# Designing a minibinder against a bacterial four helix bundle protein

The target was a four helix bundle protein from bacteria.

Target sequence: MEQRRSQSIVQDKSFRFAVHIVEYIRRQQKDHVNLVLNRQLLRSGTSIGANVEEALGGQSSKDFISKLAIAAKEAREAGYWLRLIRETQPNNHPELASLLAECGELVKMLNSIILTTRSKLLIHENSELRTQNSALGKAVDSELGKSVDSELRTQNSELPRS

Starting binder sequence: DKLYRIVVPGYKKFTDSITVTSTYTKKTVTIKKTGDNVLSFTLNGKSFTVDYSKALKDNEFAYSDGDDDDVMSFADGDFLIIYVYA

The predicted pose of the binder on its target:
């Protein structure tokens, strides 16, 4: 299955973010609060890219959307931990602002890819349903045409339509 | 091909061109306004166009679906951020 360039971009970007998260955490003071918060940030921040790779290995557009939605959830969670750390640190660290910006870009990118893929899937499914309904309508009209020509003058009494 | 991230400050305000340095791989790129909501640039011998009208409308990534000139862009305040492989 061909990987689109947008999928390659999110794969590269989510891996870069994971690297930056790891580097950030390695530089942090290890007190009890930081250890707990950084563990949560590390798990969620590195899981984004892991779930993107799971999505890229998927078998269908629905599977891709489902797994990419997990990556988006992890990105939103990582954003929460980053904001919590920002609000509870004594100093605003420029690196933390950079990580928040990267995380926000990932959330927007993931959401856009999911929405676009859902939209294309919905359009495809509607086209399939219209083709099936047209073919069914032709078959029904053909049989109803034979039946309706003999019963046409009374067929408005036949019930199910819809 | 390498991934480039290009940040265009004041992207709605300029009328001719701006020169910026990409972030991931440091490269100087000249971005030209070639339409109402259209920016164009050349990078590593490839030409790209970005129509950011969707990003303006939805404040989301503008996504163009194409072959070798696929770009992703989104607006973040006064900045347009563009991702390309080149």
């Amino acid at each position: 299955m061909e990987q689109r360039r947008s999928q390659s971009i999110v794969q590269d970007k989510s891996f870069r973010f994971a690297v930056h998260i790891v580097e950030y955490i390695r530089r942090q003071q290890k007190d009890h609060v930081n250890l707990v918060l950084n563990r949560q940030l590390l798990r969620s921040g590195t899981s984004i890219g892991a779930n993107v790779e799971e999505a890229l290995g998927g078998q269908s557009s629905k599977d891709f959307i489902s797994k990419l939605a997990i990556a988006a959830k992890e990105a939103r969670e990582a954003g929460y931990w980053l904001r919590l750390i920002r609000e509870t640190q004594p100093n605003n660290h420029p690196e933390l602002a950079s990580l928040l910006a990267e995380c926000g870009e990932l959330v927007k990118m993931l959401n856009s890819i999911i929405l676009t893929t859902r939209s294309k899937l919905l359009i495809h499914e509607n086209s399939e349903l219209r083709t099936q309904n047209s073919a069914l309508g032709k078959a029904v009209d053909s049989e109803l045409g034979k039946s309706v020509d003999s019963e046409l003058r009374t067929q408005n009494s036949e019930l199910p339509r819809s | 091909d390498k991934l480039y991230r290009i940040v265009v400050p004041g992207y709605k305000k300029f009328t001719d061109s701006i020169t910026v340095t990409s972030t991931y791989t440091k490269k100087t790129v000249t971005i030209k306004k070639t339409g109402d909501n259209v920016l164009s640039f050349t990078l590593n011998g490839k030409s790209f166009t970005v129509d950011y009208s969707k990003a303006l409308k939805d404040n989301e990534f503008a996504y163009s679906d194409g072959d070798d000139d696929d770009v992703m862009s989104f607006a973040d305040g006064d900045f347009l951020i563009i991702y390309v492989y080149a």

All structures and binding effects here were computed, and would need checking by experiment.

## The binder's first strand and the aromatic contacts

Trial 1 made two mutations in the binder, p.Tyr24Glu and p.Phe74Met. Tyr24, in a loop, lay against target Arg16, and Phe74, on strand 6, against target Glu105. Predicted binding was essentially unchanged, so the starting design remained the parent, the best design so far and the basis of the next trial. Glu24 formed salt bridges with target Lys13 and Arg16, and Met74 leaned on target Lys108. The new charge pairs may only have made up for the lost aromatic packing.

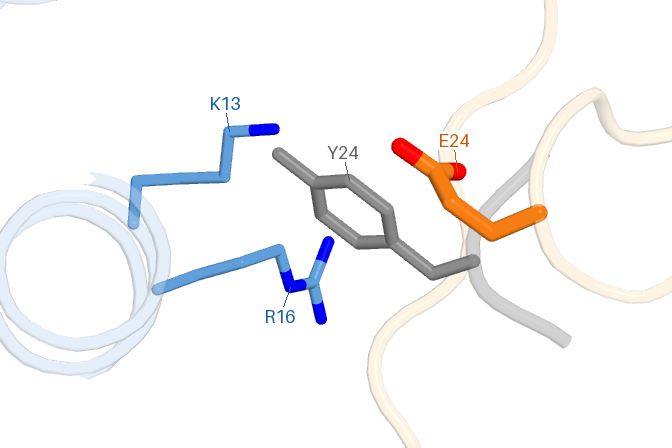
The p.Tyr24Glu mutation beside target Lys13 and Arg16, with the old side chain gray, the new one orange and target residues blue. Each close-up shows one of several predicted models, with close polar atoms joined by dashes; the text follows the consensus of the predictions, so the two can differ.

Trial 2 combined p.Arg5Ala with p.Tyr24Phe. Binder Arg5, on strand 1, made a salt bridge with target Glu105, while Tyr24 rested on target Arg16. Predicted binding was much weaker, and the binder could not be placed reliably. Since phenylalanine keeps the ring, the lost salt bridge seemed the likelier cause, although neither mutation was tested alone.

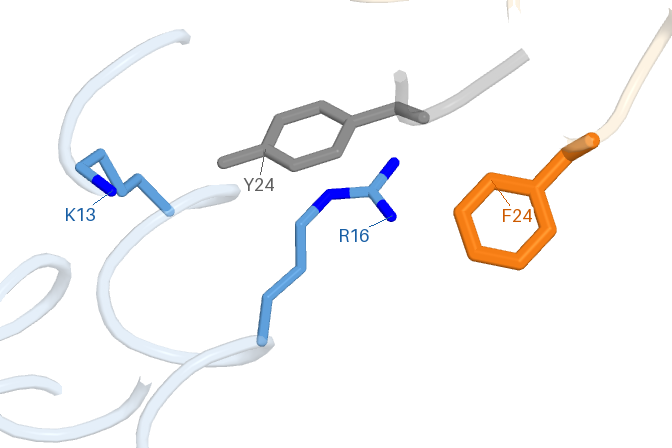
The p.Tyr24Phe mutation, overlaid on the parent's pose, near target Lys13 and Arg16.

Trial 3 introduced p.Asp58Asn at a loop position with no persistent target contact. Predicted binding stayed about level, and the parent was kept. Asn58 made no lasting contact either, suggesting that this charge mattered little.

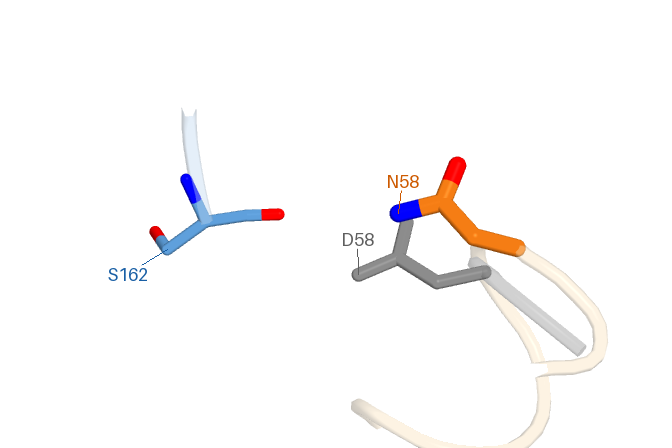
The p.Asp58Asn mutation, shown with target Ser162.

Trial 4 paired p.Arg5His with p.Phe61Gln. Binder Arg5 was the partner of target Glu105, and the loop residue Phe61 covered target Lys108, Met109 and Ser112. The result was far weaker predicted binding, with no dependable model of the complex. Histidine is shorter than arginine and mostly uncharged, and glutamine lacks a broad nonpolar face, so either could have been responsible.

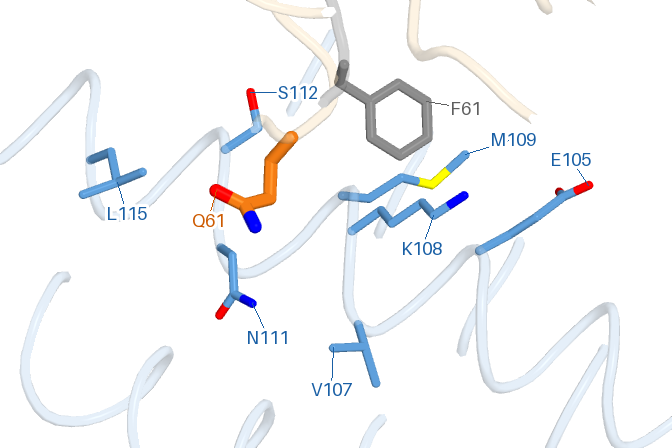
The p.Phe61Gln mutation among target residues including Lys108, Met109 and Ser112.

Trial 5 brought together p.Tyr63Trp, p.Asp68Thr and p.Tyr83Met. The loop residue Tyr63 touched target Ser6 and Thr116, hydrogen bonding to the serine, and nearby Asp68 grazed target Arg5. Tyr83, on strand 7, sat against target Ile9, Lys13 and Met109 and hydrogen bonded to Lys13 and Glu105. Predicted binding was weaker, and the binder's position became uncertain. Methionine could not replace the tyrosine hydroxyl, and tryptophan may have crowded its site, but these effects could not be separated.

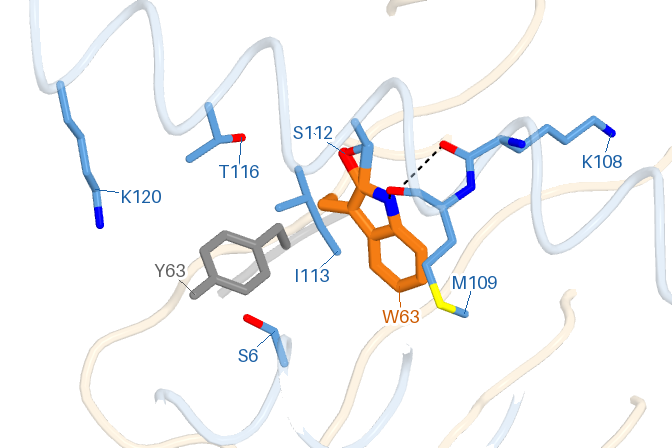
The p.Tyr63Trp mutation with target residues including Ser6, Ser112, Ile113 and Thr116.

Trial 6 tested p.Asp70Ser, in a loop where the aspartate lay against target Arg5. There was no appreciable change in predicted binding, and the parent stayed. Ser70 only brushed that arginine. Elsewhere, binder Phe61 gained a backbone hydrogen bond to target Ser112, and binder Asp65 lost its salt bridge to target Lys120. The acid at position 70 appeared dispensable.

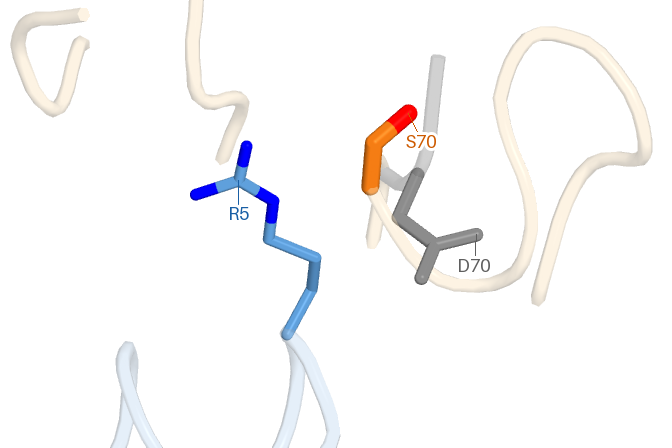
The p.Asp70Ser mutation next to target Arg5.

Trial 7 made p.Leu3Lys on strand 1, where the leucine nestled against target Ile9 and Asp12. This one mutation left predicted binding much weaker, with no trustworthy pose. Lysine might in principle have paired with target Asp12, but trading a branched hydrocarbon for a charge beside Ile9 probably cost more than such a pair could return.

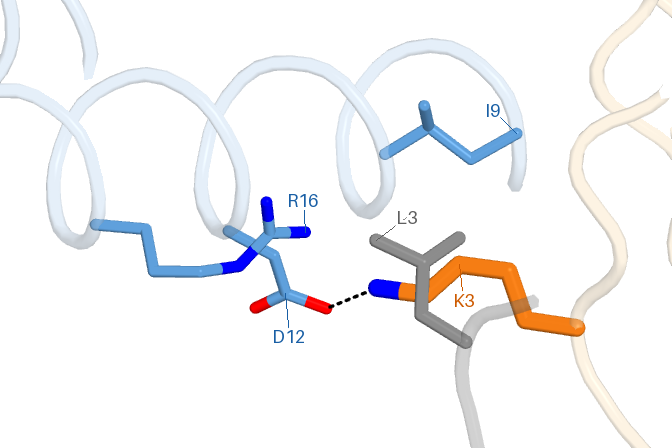
The p.Leu3Lys mutation facing target Ile9, Asp12 and Arg16.

## Around target Arg5, Ile9 and Lys108

Trial 8 combined p.Asp70Ser, p.Phe74Ile and p.Tyr85Leu. Asp70 contacted target Arg5, and Phe74 target Glu105. Tyr85, on strand 7, lay over target Ser8 and Ile9, with hydrogen bonds to the Ser8 backbone and to Asp12. Predicted binding was stronger, and this design became the parent.

Leu85 fitted against target Arg5, Ser8 and Ile9, Ile74 met target Lys108, and Ser70 skimmed target Arg5 and Ile9. Binder Asp69 gained a salt bridge to target Arg4 and hydrogen bonds to Ser6, while binder Tyr63 lost its packing against that serine and Asp65 its bridge to target Lys120. Because p.Asp70Ser alone had been neutral, the gain plausibly involved one or both aliphatic replacements, perhaps helped by the altered loop contacts.

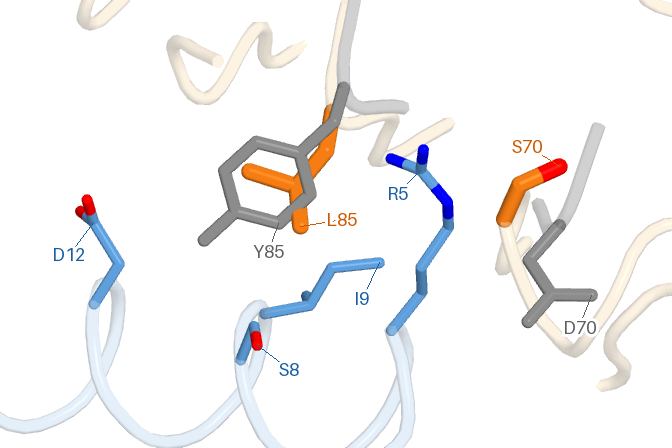
The p.Tyr85Leu and p.Asp70Ser mutations with target Arg5, Ser8, Ile9 and Asp12.

Trial 9 put two acids into the loops, p.Tyr24Asp and p.Phe61Asp. In the new parent, Tyr24 hydrogen bonded to target Lys13 and leaned on Arg16, while Phe61 rested on target Lys108. Predicted binding became far weaker, and no convincing pose emerged. Glutamate had been tolerated at position 24 in trial 1, which cast more suspicion on the loss of the Phe61 ring, though the shorter aspartate need not behave like glutamate.

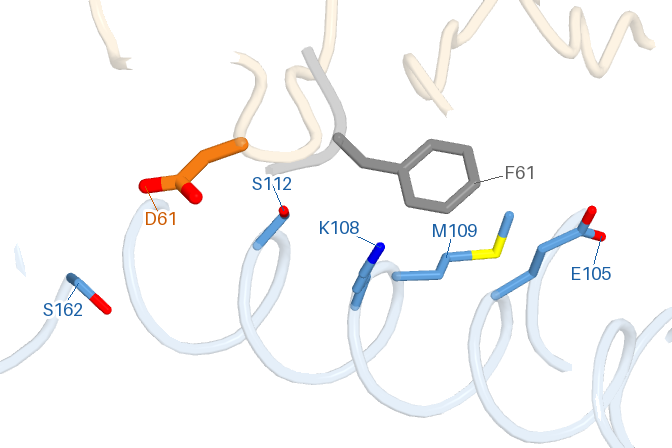
The p.Phe61Asp mutation, overlaid on the parent's pose, near target Glu105, Lys108, Met109 and Ser112.

Trial 10 made p.Ser70Val, changing the loop serine that lightly touched target Arg5 and Ile9. Much weaker predicted binding followed, without a reliable structure to inspect. Aspartate and serine are both polar and comfortable in turns, so the nonpolar, beta-branched valine may have disturbed the loop's shape.

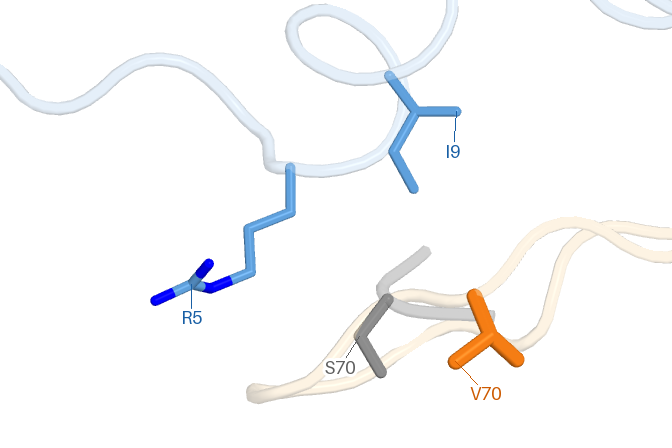
The p.Ser70Val mutation beside target Arg5 and Ile9.

Trial 11 joined p.Leu3Lys to p.Leu85Thr. Leu3 contacted target Ile9, Asp12 and Lys13, and Leu85 target Arg5, Ser8 and Ile9. Binding was predicted to be far weaker, and the binder's placement was unresolved. Both mutations presumably stripped nonpolar cover from target Ile9, but the lysine had been damaging alone, so threonine could not be judged.

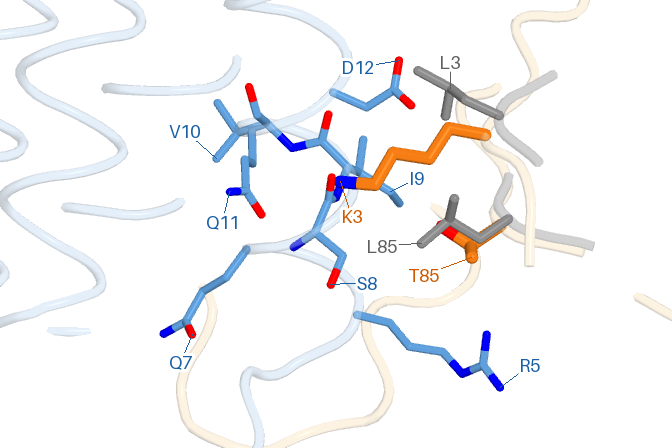
The p.Leu3Lys and p.Leu85Thr mutations, overlaid on the parent's pose, near target Arg5, Ser8, Ile9 and Asp12.

Trial 12 coupled p.Leu3Lys with p.Ile81Phe. Leu3 lay on the patch around target Ile9, while Ile81, on strand 7, just reached target Glu105. Predicted binding was again much weaker, with no credible pose. The lysine was probably explanation enough, leaving the effect of phenylalanine unknown.

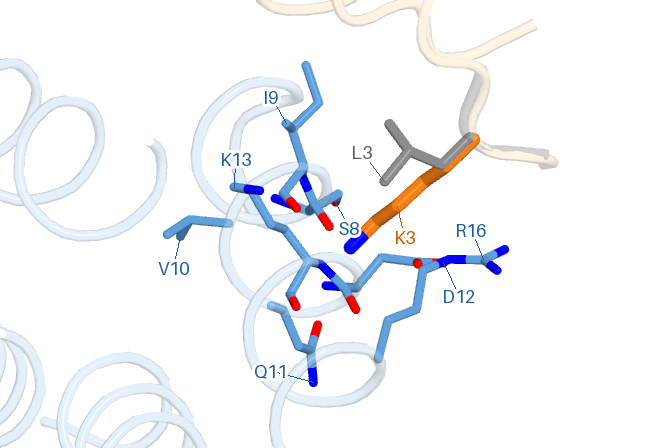
The p.Leu3Lys mutation, overlaid on the parent's pose, near target Ile9, Asp12, Lys13 and Arg16.

## The rim and the binder's outer surface

Trial 13 introduced p.Thr21Lys on strand 2 and p.Glu60Gln in a loop. Neither original residue consistently touched the target. Predicted binding strengthened, and both mutations were carried forward. Lys21 stayed out of the interface, Gln60 made glancing contact with target Ser112 and Leu115, and binder Tyr24 lost its hydrogen bond to target Lys13. A neutral amide may have sat more easily than a charge beside that uncharged patch, although it was not tested alone.

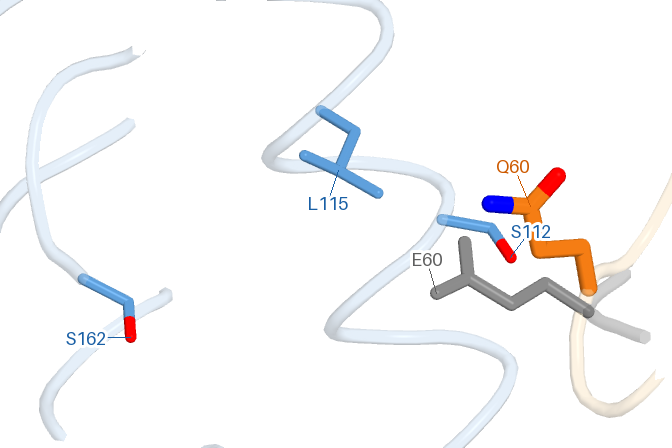
The p.Glu60Gln mutation with target Ser112, Leu115 and Ser162.

Trial 14 made p.Ser47Asp on strand 5, where the serine had no regular contact with the target. The variant showed stronger predicted binding and became the parent. Asp47 had no such contact either, so the contacts did not explain the gain.

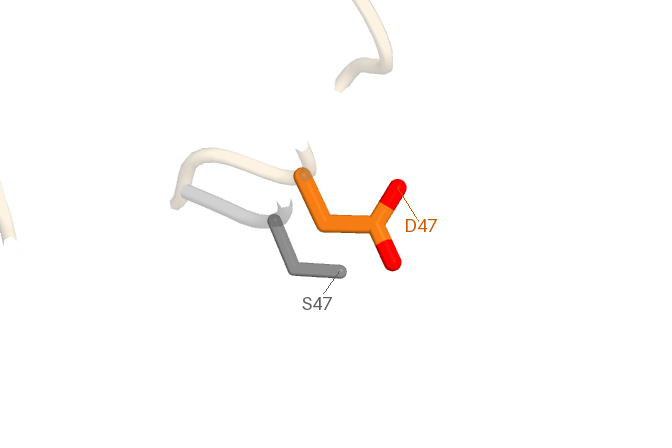
The p.Ser47Asp mutation, with no target residue close enough to draw.

Trial 15 combined p.Asp58Asn in a loop with p.Phe79Leu on strand 7, both at positions without sustained target contact. Predicted binding was much the same, and neither was retained. The new residues also stayed clear of the target, consistent with the flat result, though binder Ile81 settled against target Glu105 and binder Tyr63 lost its packing against target Ile113.

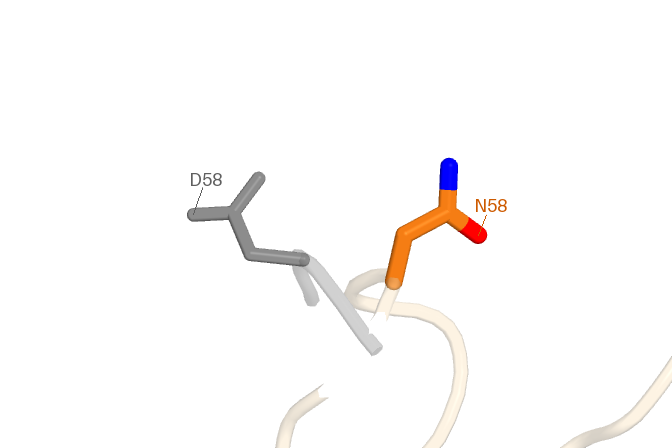
The p.Asp58Asn mutation, with no target residue within drawing range.

Trial 16 paired p.Ser22Asp on strand 2 with p.Asp68Glu in a loop. Ser22 had no stable target contact, and Asp68 only grazed target Arg5. Predicted binding was stronger, and both were kept. Asp22 remained outside the interface, Glu68 made a backbone hydrogen bond to target Arg5, and binder Tyr63 gained packing against target Ser112. The loop may have seated better, but neither mutation could be credited alone.

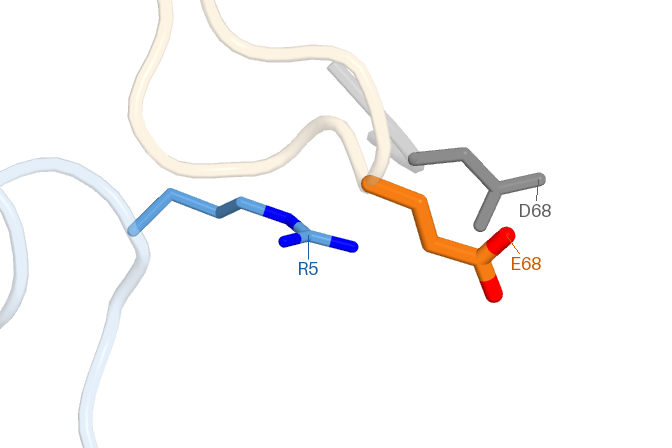
The p.Asp68Glu mutation next to target Arg5.

## The interface as a whole

The design from trial 16 was the best overall, with a confidently modelled interface and far stronger predicted binding than the start. It carried p.Thr21Lys, p.Ser22Asp, p.Ser47Asp, p.Glu60Gln, p.Asp68Glu, p.Asp70Ser, p.Phe74Ile and p.Tyr85Leu.

Final binder sequence: DKLYRIVVPGYKKFTDSITVKDTYTKKTVTIKKTGDNVLSFTLNGKDFTVDYSKALKDNQFAYSDGDEDSVMSIADGDFLIIYVLA

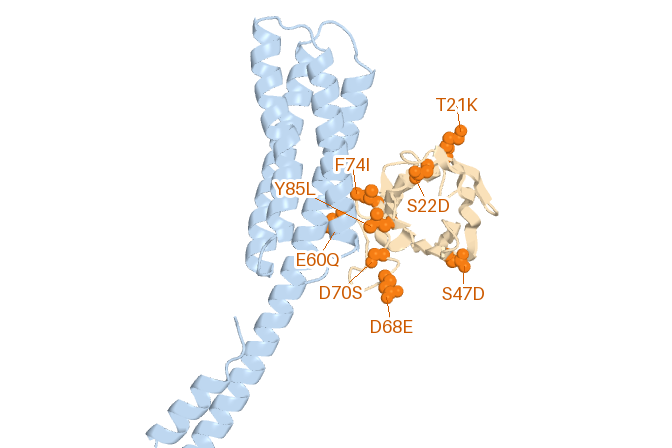
The final complex, with the target pale blue, the binder pale orange and side chains that differ from the start as orange spheres.

The predictions favored a binder that covered target Ile9, Met109 and Ile113 with nonpolar and aromatic side chains. Binder Leu3, Phe61, Tyr63, Met72, Tyr83 and Leu85 supplied that cover, with Ile74 alongside on target Lys108. The evidence was clearest for Leu3, since the others changed only in combinations or, for Met72, never.

Around this core, the favored designs kept binder Arg5 paired with target Glu105 and binder Tyr83 hydrogen bonded to target Lys13 and Glu105. They also presented an acidic loop to target Arg4 and Arg5, with a small polar residue at binder position 70. The predictions argued against lysine at binder position 3 and valine at 70 and, less directly, against giving up the arginine at 5 or the ring at 61, even for an acid placed near a target lysine.